# Side-chain changes in a nanobody against a Clostridium FeoA-like protein

The target is a ferrous iron transporter FeoA-like domain-containing protein from Clostridium.

Target sequence: MTIYNMKVGQTGTVRDIIGDPRLAKRLKALGCVKGTQVKIKLVAPLGDPILISFRGFDLAIRKNDAKNIYLNV

Starting nanobody, numbered sequentially rather than by an antibody scheme: QVQLQESGGGLVQAGGSLRLSCAASGRTSDISTMAWFRQTPGKEREFVAAIRLSTGDTLYADSVKGRLTISRGNAKNTVSLQMNVLKPDDTAVYYCAAFASSGSGANVYWGQGTQVTVSS

Structure prediction before any mutation:
Amino acid sequence: MTIYNMKVGQTGTVRDIIGDPRLAKRLKALGCVKGTQVKIKLVAPLGDPILISFRGFDLAIRKNDAKNIYLNV
Amino acid sequence: QVQLQESGGGLVQAGGSLRLSCAASGRTSDISTMAWFRQTPGKEREFVAAIRLSTGDTLYADSVKGRLTISRGNAKNTVSLQMNVLKPDDTAVYYCAAFASSGSGANVYWGQGTQVTVSS
Repeated sequence: MTIYNMKVGQTGTVRDIIGDPRLAKRLKALGCVKGTQVKIKLVAPLGDPILISFRGFDLAIRKNDAKNIYLNV
Repeated sequence: QVQLQESGGGLVQAGGSLRLSCAASGRTSDISTMAWFRQTPGKEREFVAAIRLSTGDTLYADSVKGRLTISRGNAKNTVSLQMNVLKPDDTAVYYCAAFASSGSGANVYWGQGTQVTVSS
């Protein structure tokens, strides 16, 4: 299940980040790696951007990036 | 860079009303969505309402539907939150957020918050 397919309030753990090595590198630098718990805080009107939280940080991501982040729910 | 300034918080009796405002300044041309979140001590910030500035499309948390209304303000990149039929559970610090896209990514910017206290 990708972050794009999740609803506000849902939580999951990062399984994989696929298709964009720059996204994977940025998330790793912020401490968002395989096994990191992530919560969906907002899906803005029209589905973009999406606000997620992990390890006490809030991060806005584009919907296309959200399609590349796979969680175990 | 975006700076947000909230105003309009205060003390109000249950059943009463308040109107919050938030104005964005700085590099505001990339702001797509503005939103309100709220936070009580010891809890995470929780979503309240959002509006897409270009279309006026809104989104509300289920807990506030029918009582709180987000709208675009008179000035550009200004939003307000009309808060009616307030309950003690609405007591929180209310934060304005702005969502901006620039190049390949997105950013969220936060205001410093305004206290709303609803007494019984």

All structures and binding outcomes described here were predicted by computation, and none was measured.

## CDR2 and the target loop around P45

The first mutant carried R52F. In the binder's CDR2, R52 lay against target P45 and L46 and hydrogen-bonded to the backbone of P45 and D48. Predicted affinity fell far below that of the parent sequence, here the starting design. The mutant had no reliable docked structure, so its contacts were unknown. A rigid aromatic ring may have fitted poorly where the flexible arginine had been.

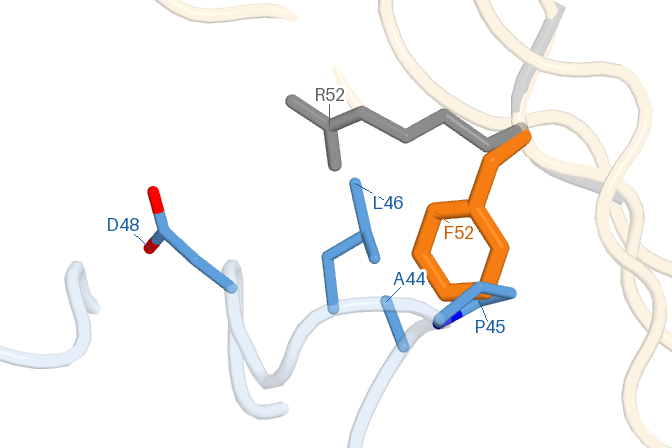
R52F, laid onto the parent's pose near target A44, P45, L46 and D48, with the old side chain gray, the new one orange and target residues blue. Dashes in these pictures mark polar contacts in a single prediction; some don't hold up in repeat predictions, and the text doesn't count them.

I51M+T55I changed two binder CDR2 residues that only grazed the target, I51 at P45 and T55 at L46. Set against the parent sequence, its predicted binding was far inferior, and its placement was uncertain. Such light contacts did not explain the loss; either residue may have helped to shape CDR2.

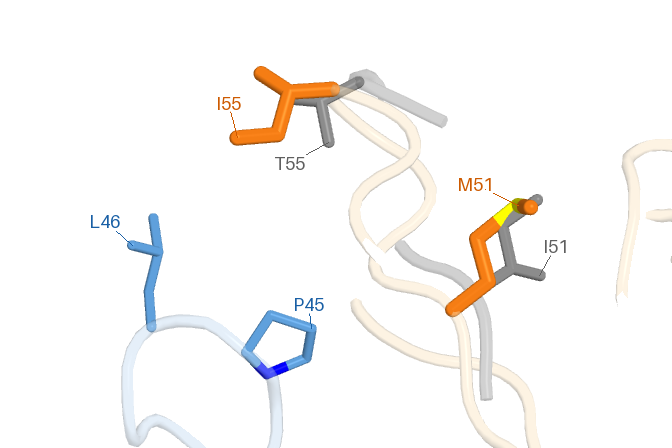
I51M and T55I beside target P45 and L46.

T55Y+S101E replaced binder T55, at the fringe of target L46, and CDR3 residue S101, which rested on target R62. Modelled binding was greatly diminished. A glutamate might have paired with R62, but no dependable pose emerged to show this, and its effect could not be separated from that of the tyrosine.

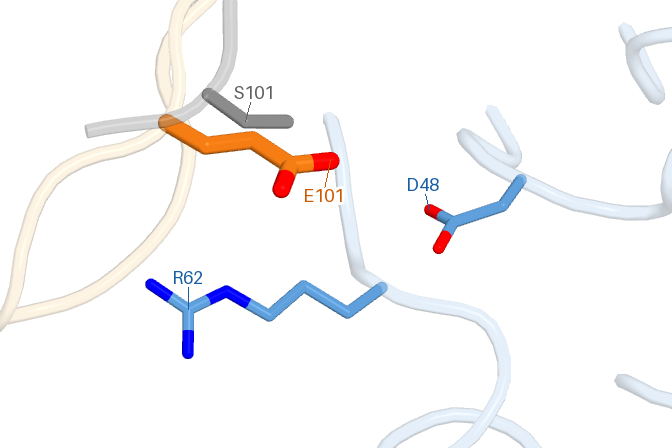
S101E with target D48 and R62.

In T33S+D57S+L59Y, the binder's CDR1 residue T33 had sat against target A44. In CDR2, D57 had brushed target P45 and L46, and L59 had brushed L42, V43 and P45. The predicted interface was much less stable, with no clear docking position. Losing threonine's methyl group or crowding the loop with tyrosine were both possible causes.

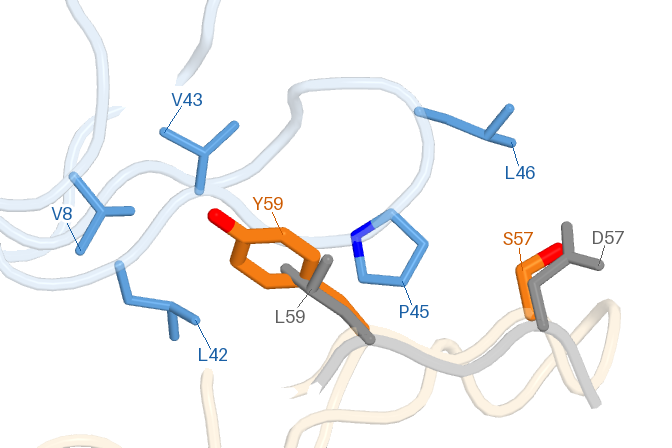
L59Y and D57S near target V8, L42, V43, P45 and L46.

L53W altered a binder CDR2 residue that had no consistent contact with the target. Predicted affinity stayed at about the parent's level, and the parent sequence was retained. The tryptophan made no lasting contact either, so its extra hydrophobic surface probably had nothing to bury against.

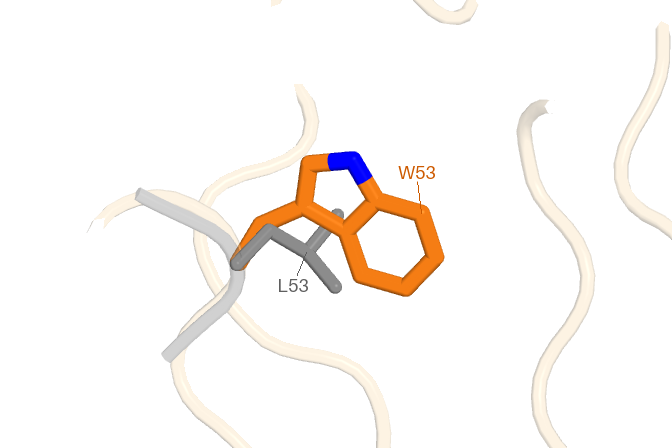
L53W, with no target residue close enough to be drawn.

## CDR1 and its neighbours across the loop

T33P+S101N+S104V changed binder T33, against target A44, along with S101, against R62, and CDR3 residue S104, which skimmed R62 and D65. Compared with the parent sequence, its computed binding was inferior, and the complex could not be modelled with confidence. Proline removes a backbone NH and may have strained CDR1, although the CDR3 changes could also have contributed.

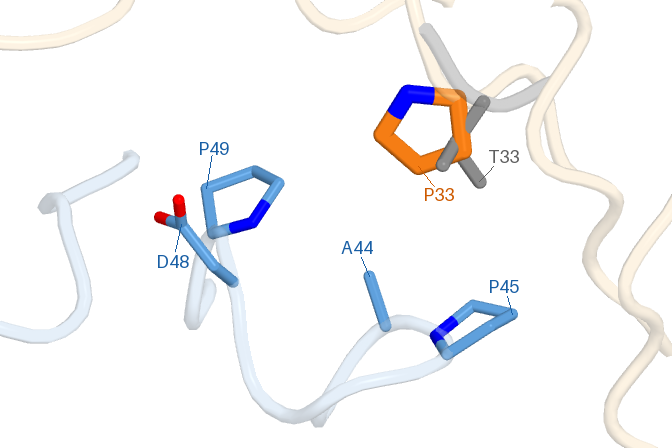
T33P near target A44, P45, D48 and P49.

T33W changed only the binder residue facing target A44. Predicted binding was diminished, and no trustworthy pose was found. With a single change, the loss could be assigned to this position. The space beside A44 probably suited a compact threonine better than a large indole ring.

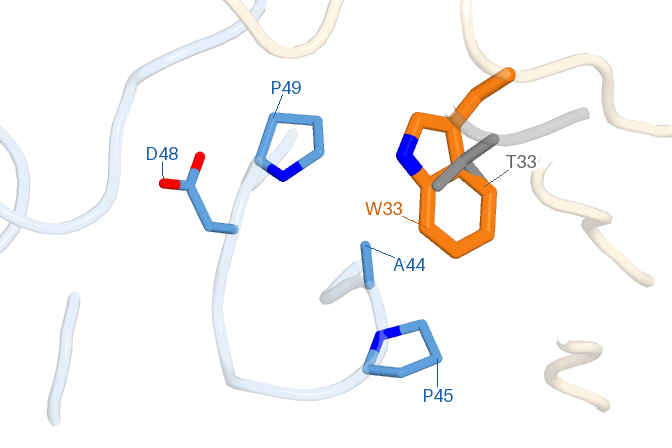
T33W beside target A44, P45, D48 and P49.

S32T+A50L+R52F involved binder S32 in CDR1, just reaching target P49; A50 in CDR2, against P45; and R52, with its backbone hydrogen bonds and its packing on P45 and L46. The modelled interface was far less stable and had no settled geometry. R52F alone had already caused a large loss, so little could be concluded about its companions.

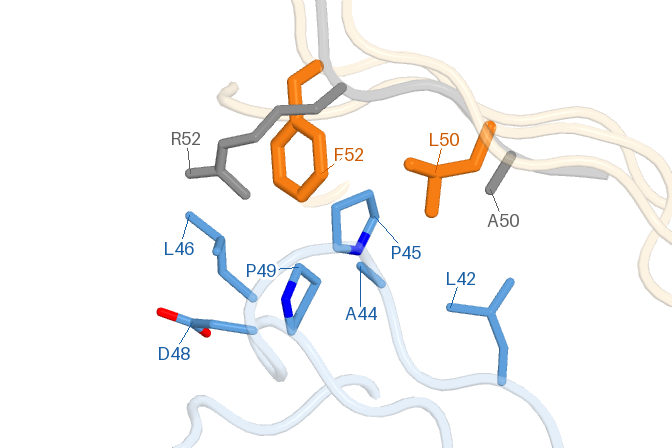
R52F and A50L among target L42, A44, P45, L46, D48 and P49.

S32G+T55L+N107A replaced three binder residues with only glancing contacts: S32 with target P49, T55 with L46, and CDR3 residue N107 with A60. Predicted affinity dropped below the parent's, without a reliable pose to explain why. Every mutant that replaced T55 had fared badly, which hinted at a structural role, but that change was never made alone.

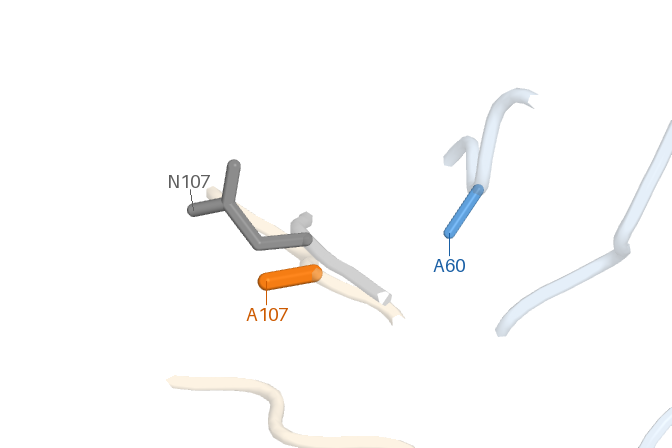
N107A next to target A60.

## CDR2 and CDR3 at the loop and adjoining strands

R52N put a short amide in place of the binder arginine that lay on target P45 and L46 and bonded to the backbone of P45 and D48. Set against the parent sequence, its predicted binding was superior, and it became the new parent. N52 packed against L46 and made neither hydrogen bond, so those bonds were evidently dispensable. Together with R52F, this suggested that the site preferred a small polar side chain, which may also cost less to immobilize than arginine.

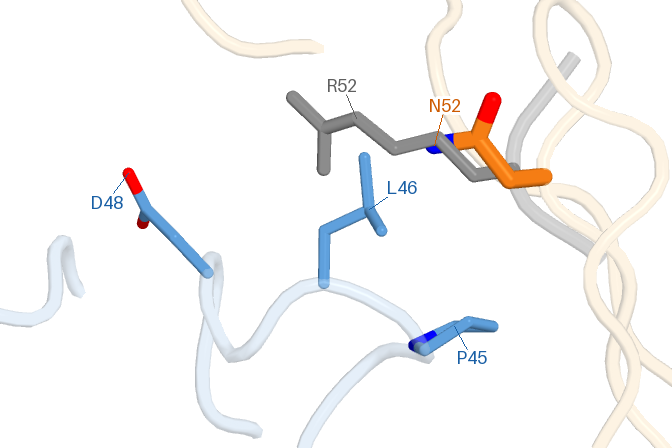
R52N beside target P45, L46 and D48.

F99L+G105S changed the binder's CDR3, where F99 lay on target L42, P49 and L51 and G105 scarcely reached R62. Predicted binding was greatly enhanced, and both changes were carried forward. L99 kept L42 and P49 but let go of L51, while S105 remained marginal at R62. Elsewhere, binder F37 gained packing on target K41, binder R45 formed a salt bridge with D58, and binder A106 reached P49. A smaller but still hydrophobic residue at 99 may have let the surfaces settle together, though the serine could equally have helped by stiffening CDR3.

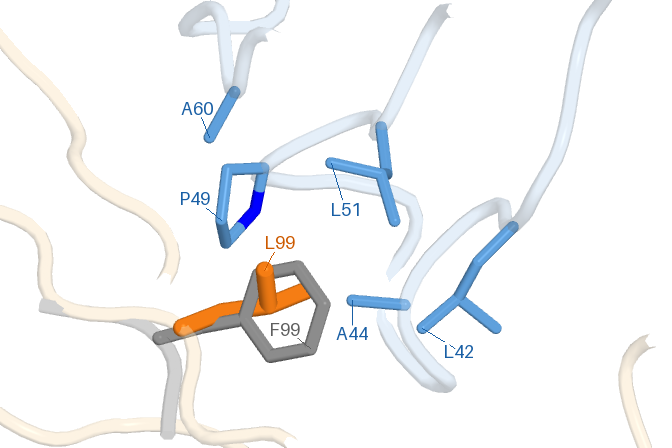
F99L among target L42, A44, P49, L51 and A60.

S32T+N52W+S104D replaced binder N52, which rested on target L46, and two peripheral serines, S32 near P49 and S104 near R62 and D65. The predicted interface was much less stable than the parent's. T32 and D104 stayed peripheral, while W52 lay on A44 and P45 instead of L46. Binder A50 lost its contact with P45, D57 with L46, and A106 with P49. The large ring probably displaced its neighbours, in keeping with R52F, although this mutant did not isolate it.

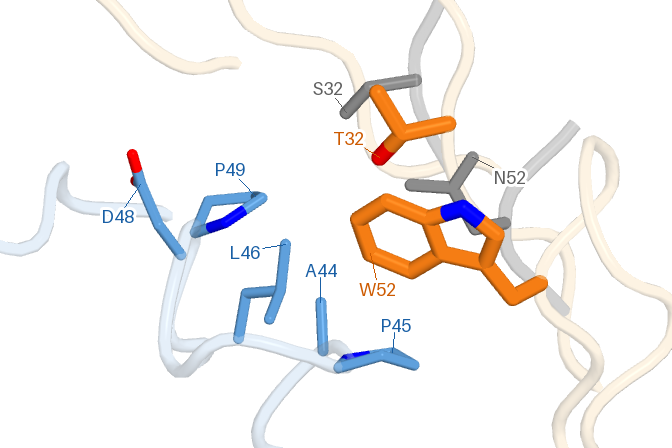
N52W and S32T near target A44, P45, L46, D48 and P49.

S32E+D57I+N107S changed binder D57, which now sat against target L46, along with S32 and N107, which lightly touched P49 and A60 respectively. Predicted affinity improved, and this mutant became the parent sequence. E32 packed on P49, I57 packed on P45, and binder T33 also reached P45; S107 remained at the edge of A60. Isoleucine plausibly suited this nonpolar loop better than a charged aspartate, and the longer glutamate could extend to P49. The gain could not be divided among the three changes.

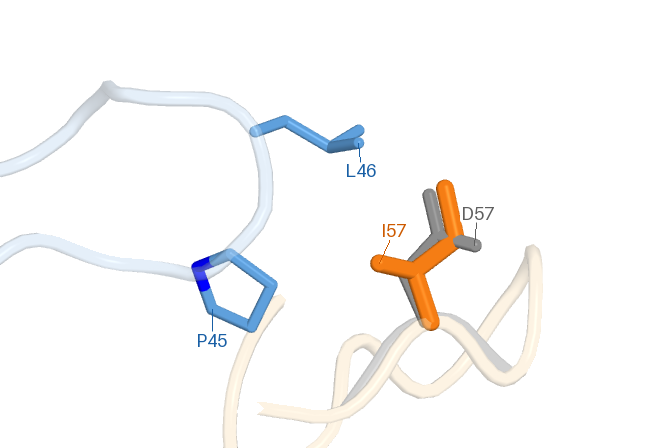
D57I beside target P45 and L46.

## CDR3 and the surface from L42 to R62

I57G+L99G+V108A shortened three hydrophobic binder side chains: I57 on target P45, L99 on L42 and P49, and CDR3 residue V108 on L51 and D58. Against the parent sequence, its computed binding was far inferior. The nanobody docked differently, with G57 only grazing L42, G99 grazing P45, and A108 grazing P45 and L46. Removing so much nonpolar surface probably left too little to hold the original orientation.

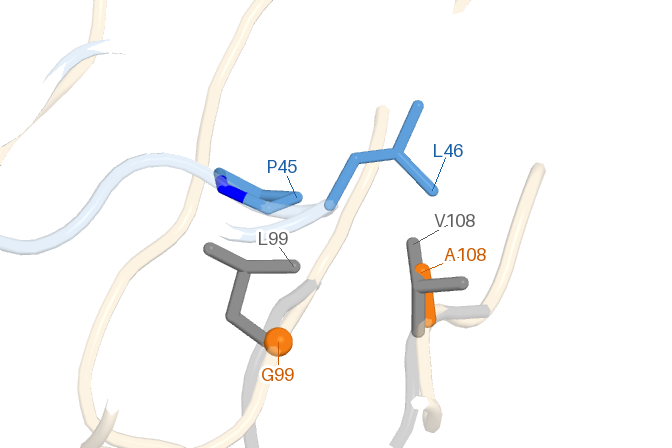
L99G and V108A near target P45 and L46, with the parent laid onto the mutant's pose.

N52D+S101Y+S104F altered binder N52, by now against both target P45 and L46; S101, against R62; and S104, at the margin of R62 and D65. Predicted binding was roughly preserved, and the parent sequence stayed in place. D52, similar in shape to asparagine, kept the same contacts. Y101 spread over D48, P49 and R62, F104 remained marginal, and binder L99 gained target L51. The added contacts brought no net benefit, perhaps because the new charge near D48 or the exposed phenylalanine offset them.

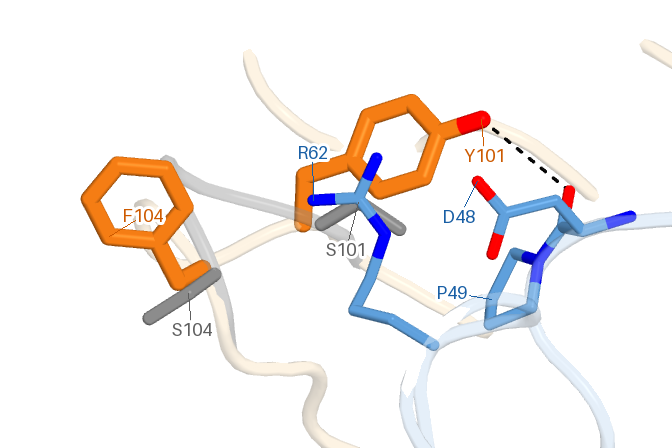
S101Y and S104F near target D48, P49 and R62.

N52D+S107P again replaced binder N52 on target P45 and L46, this time together with S107, which had slight contact with A60. The modelled interface was far less stable. D52 kept only L46, and P107 brushed D58. Binder E32 formed a salt bridge with target R62 but also approached the like-charged D48, while binder I57 gained L46 and T33 lost P45.

In the binder's framework, E44 lost its salt bridge to target K41, and R45 lost its backbone hydrogen bond to the same residue. Since D52 had been tolerated in the previous mutant, albeit with different partners, the proline was the likelier cause, perhaps by bending CDR3 and shifting the whole nanobody.

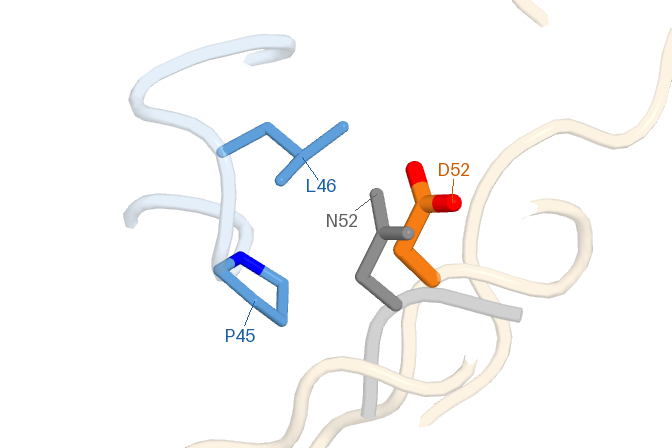
N52D beside target P45 and L46.

A35P+L99R+S107R changed binder A35, at the end of CDR1 and just touching target L42; L99, against L42 and P49; and S107, near A60. Predicted affinity fell far below the parent's, and no convincing pose remained. Arginine at 99 would have put a charge against a nonpolar patch, and proline could have disturbed the fold, but none of these changes was tested separately.

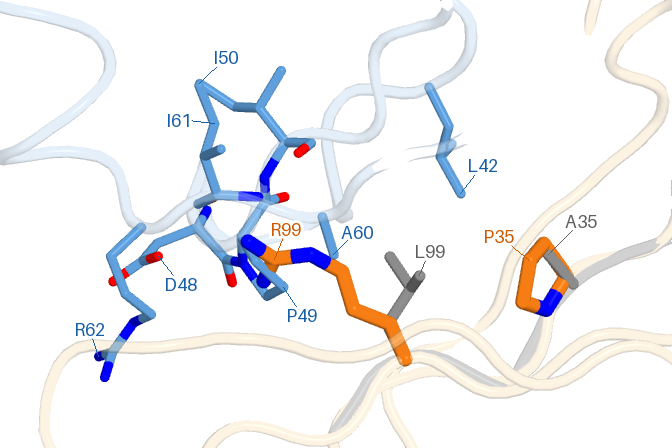
L99R and A35P, laid onto the parent's pose near target L42, D48, P49, I50, A60, I61 and R62.

## The interface as a whole

The best design combined S32E+R52N+D57I+F99L+G105S+N107S. It had a confidently modelled interface and was predicted to bind far better than the starting nanobody.

Final sequence: QVQLQESGGGLVQAGGSLRLSCAASGRTSDIETMAWFRQTPGKEREFVAAINLSTGITLYADSVKGRLTISRGNAKNTVSLQMNVLKPDDTAVYYCAALASSGSSASVYWGQGTQVTVSS

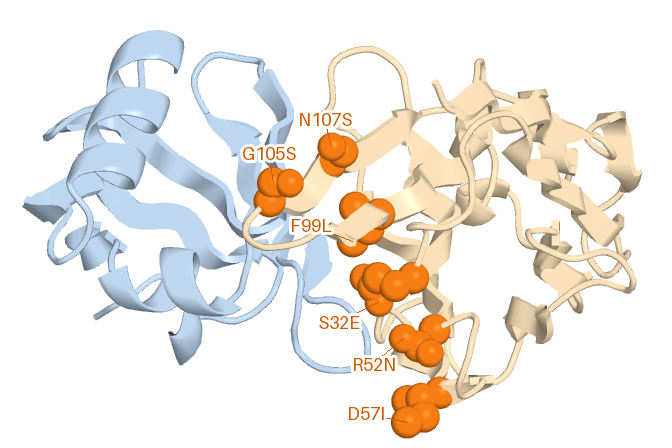
The whole final complex, with the target pale blue, the binder pale orange and the side chains that differ from the start as orange spheres.

The predictions favored close, largely nonpolar packing over the target loop from A44 to P49. Binder T33, A50, N52, I57 and L59 surrounded target P45, and E32 lay on P49. The clearest preferences were for a compact threonine over tryptophan at 33 and a short polar residue at 52. An aliphatic side chain at 57 was also supported, though only in combination.

The neighbouring target strands were best matched by hydrophobic side chains. Binder F37, F47 and L99 covered target L42, while F37, V108 and W110 covered L51, and A106 fitted against P49, A60, I61 and R62. At 99, leucine accompanied the large gain, whereas glycine and arginine appeared in mutants with large losses.

Polar contacts completed the modelled interface. Binder E44 paired with target K39 and K41, R45 made a backbone hydrogen bond with K41, G103 made one with R62, and W110 hydrogen-bonded to D58. These binder positions were never varied, so their importance was inferred from the structures alone.

The predictions argued against aromatic rings at binder position 52, tryptophan at 33, and stripping the hydrophobic side chains from 57, 99 and 108 together. More tentatively, they disfavored replacing T55, placing a charge at 99, or introducing proline at 33, 35 or 107. Bulky rings at 53, 101 and 104 were tolerated without evident benefit, so the predictions favored a snug fit to the target's loop and strands over simply adding surface.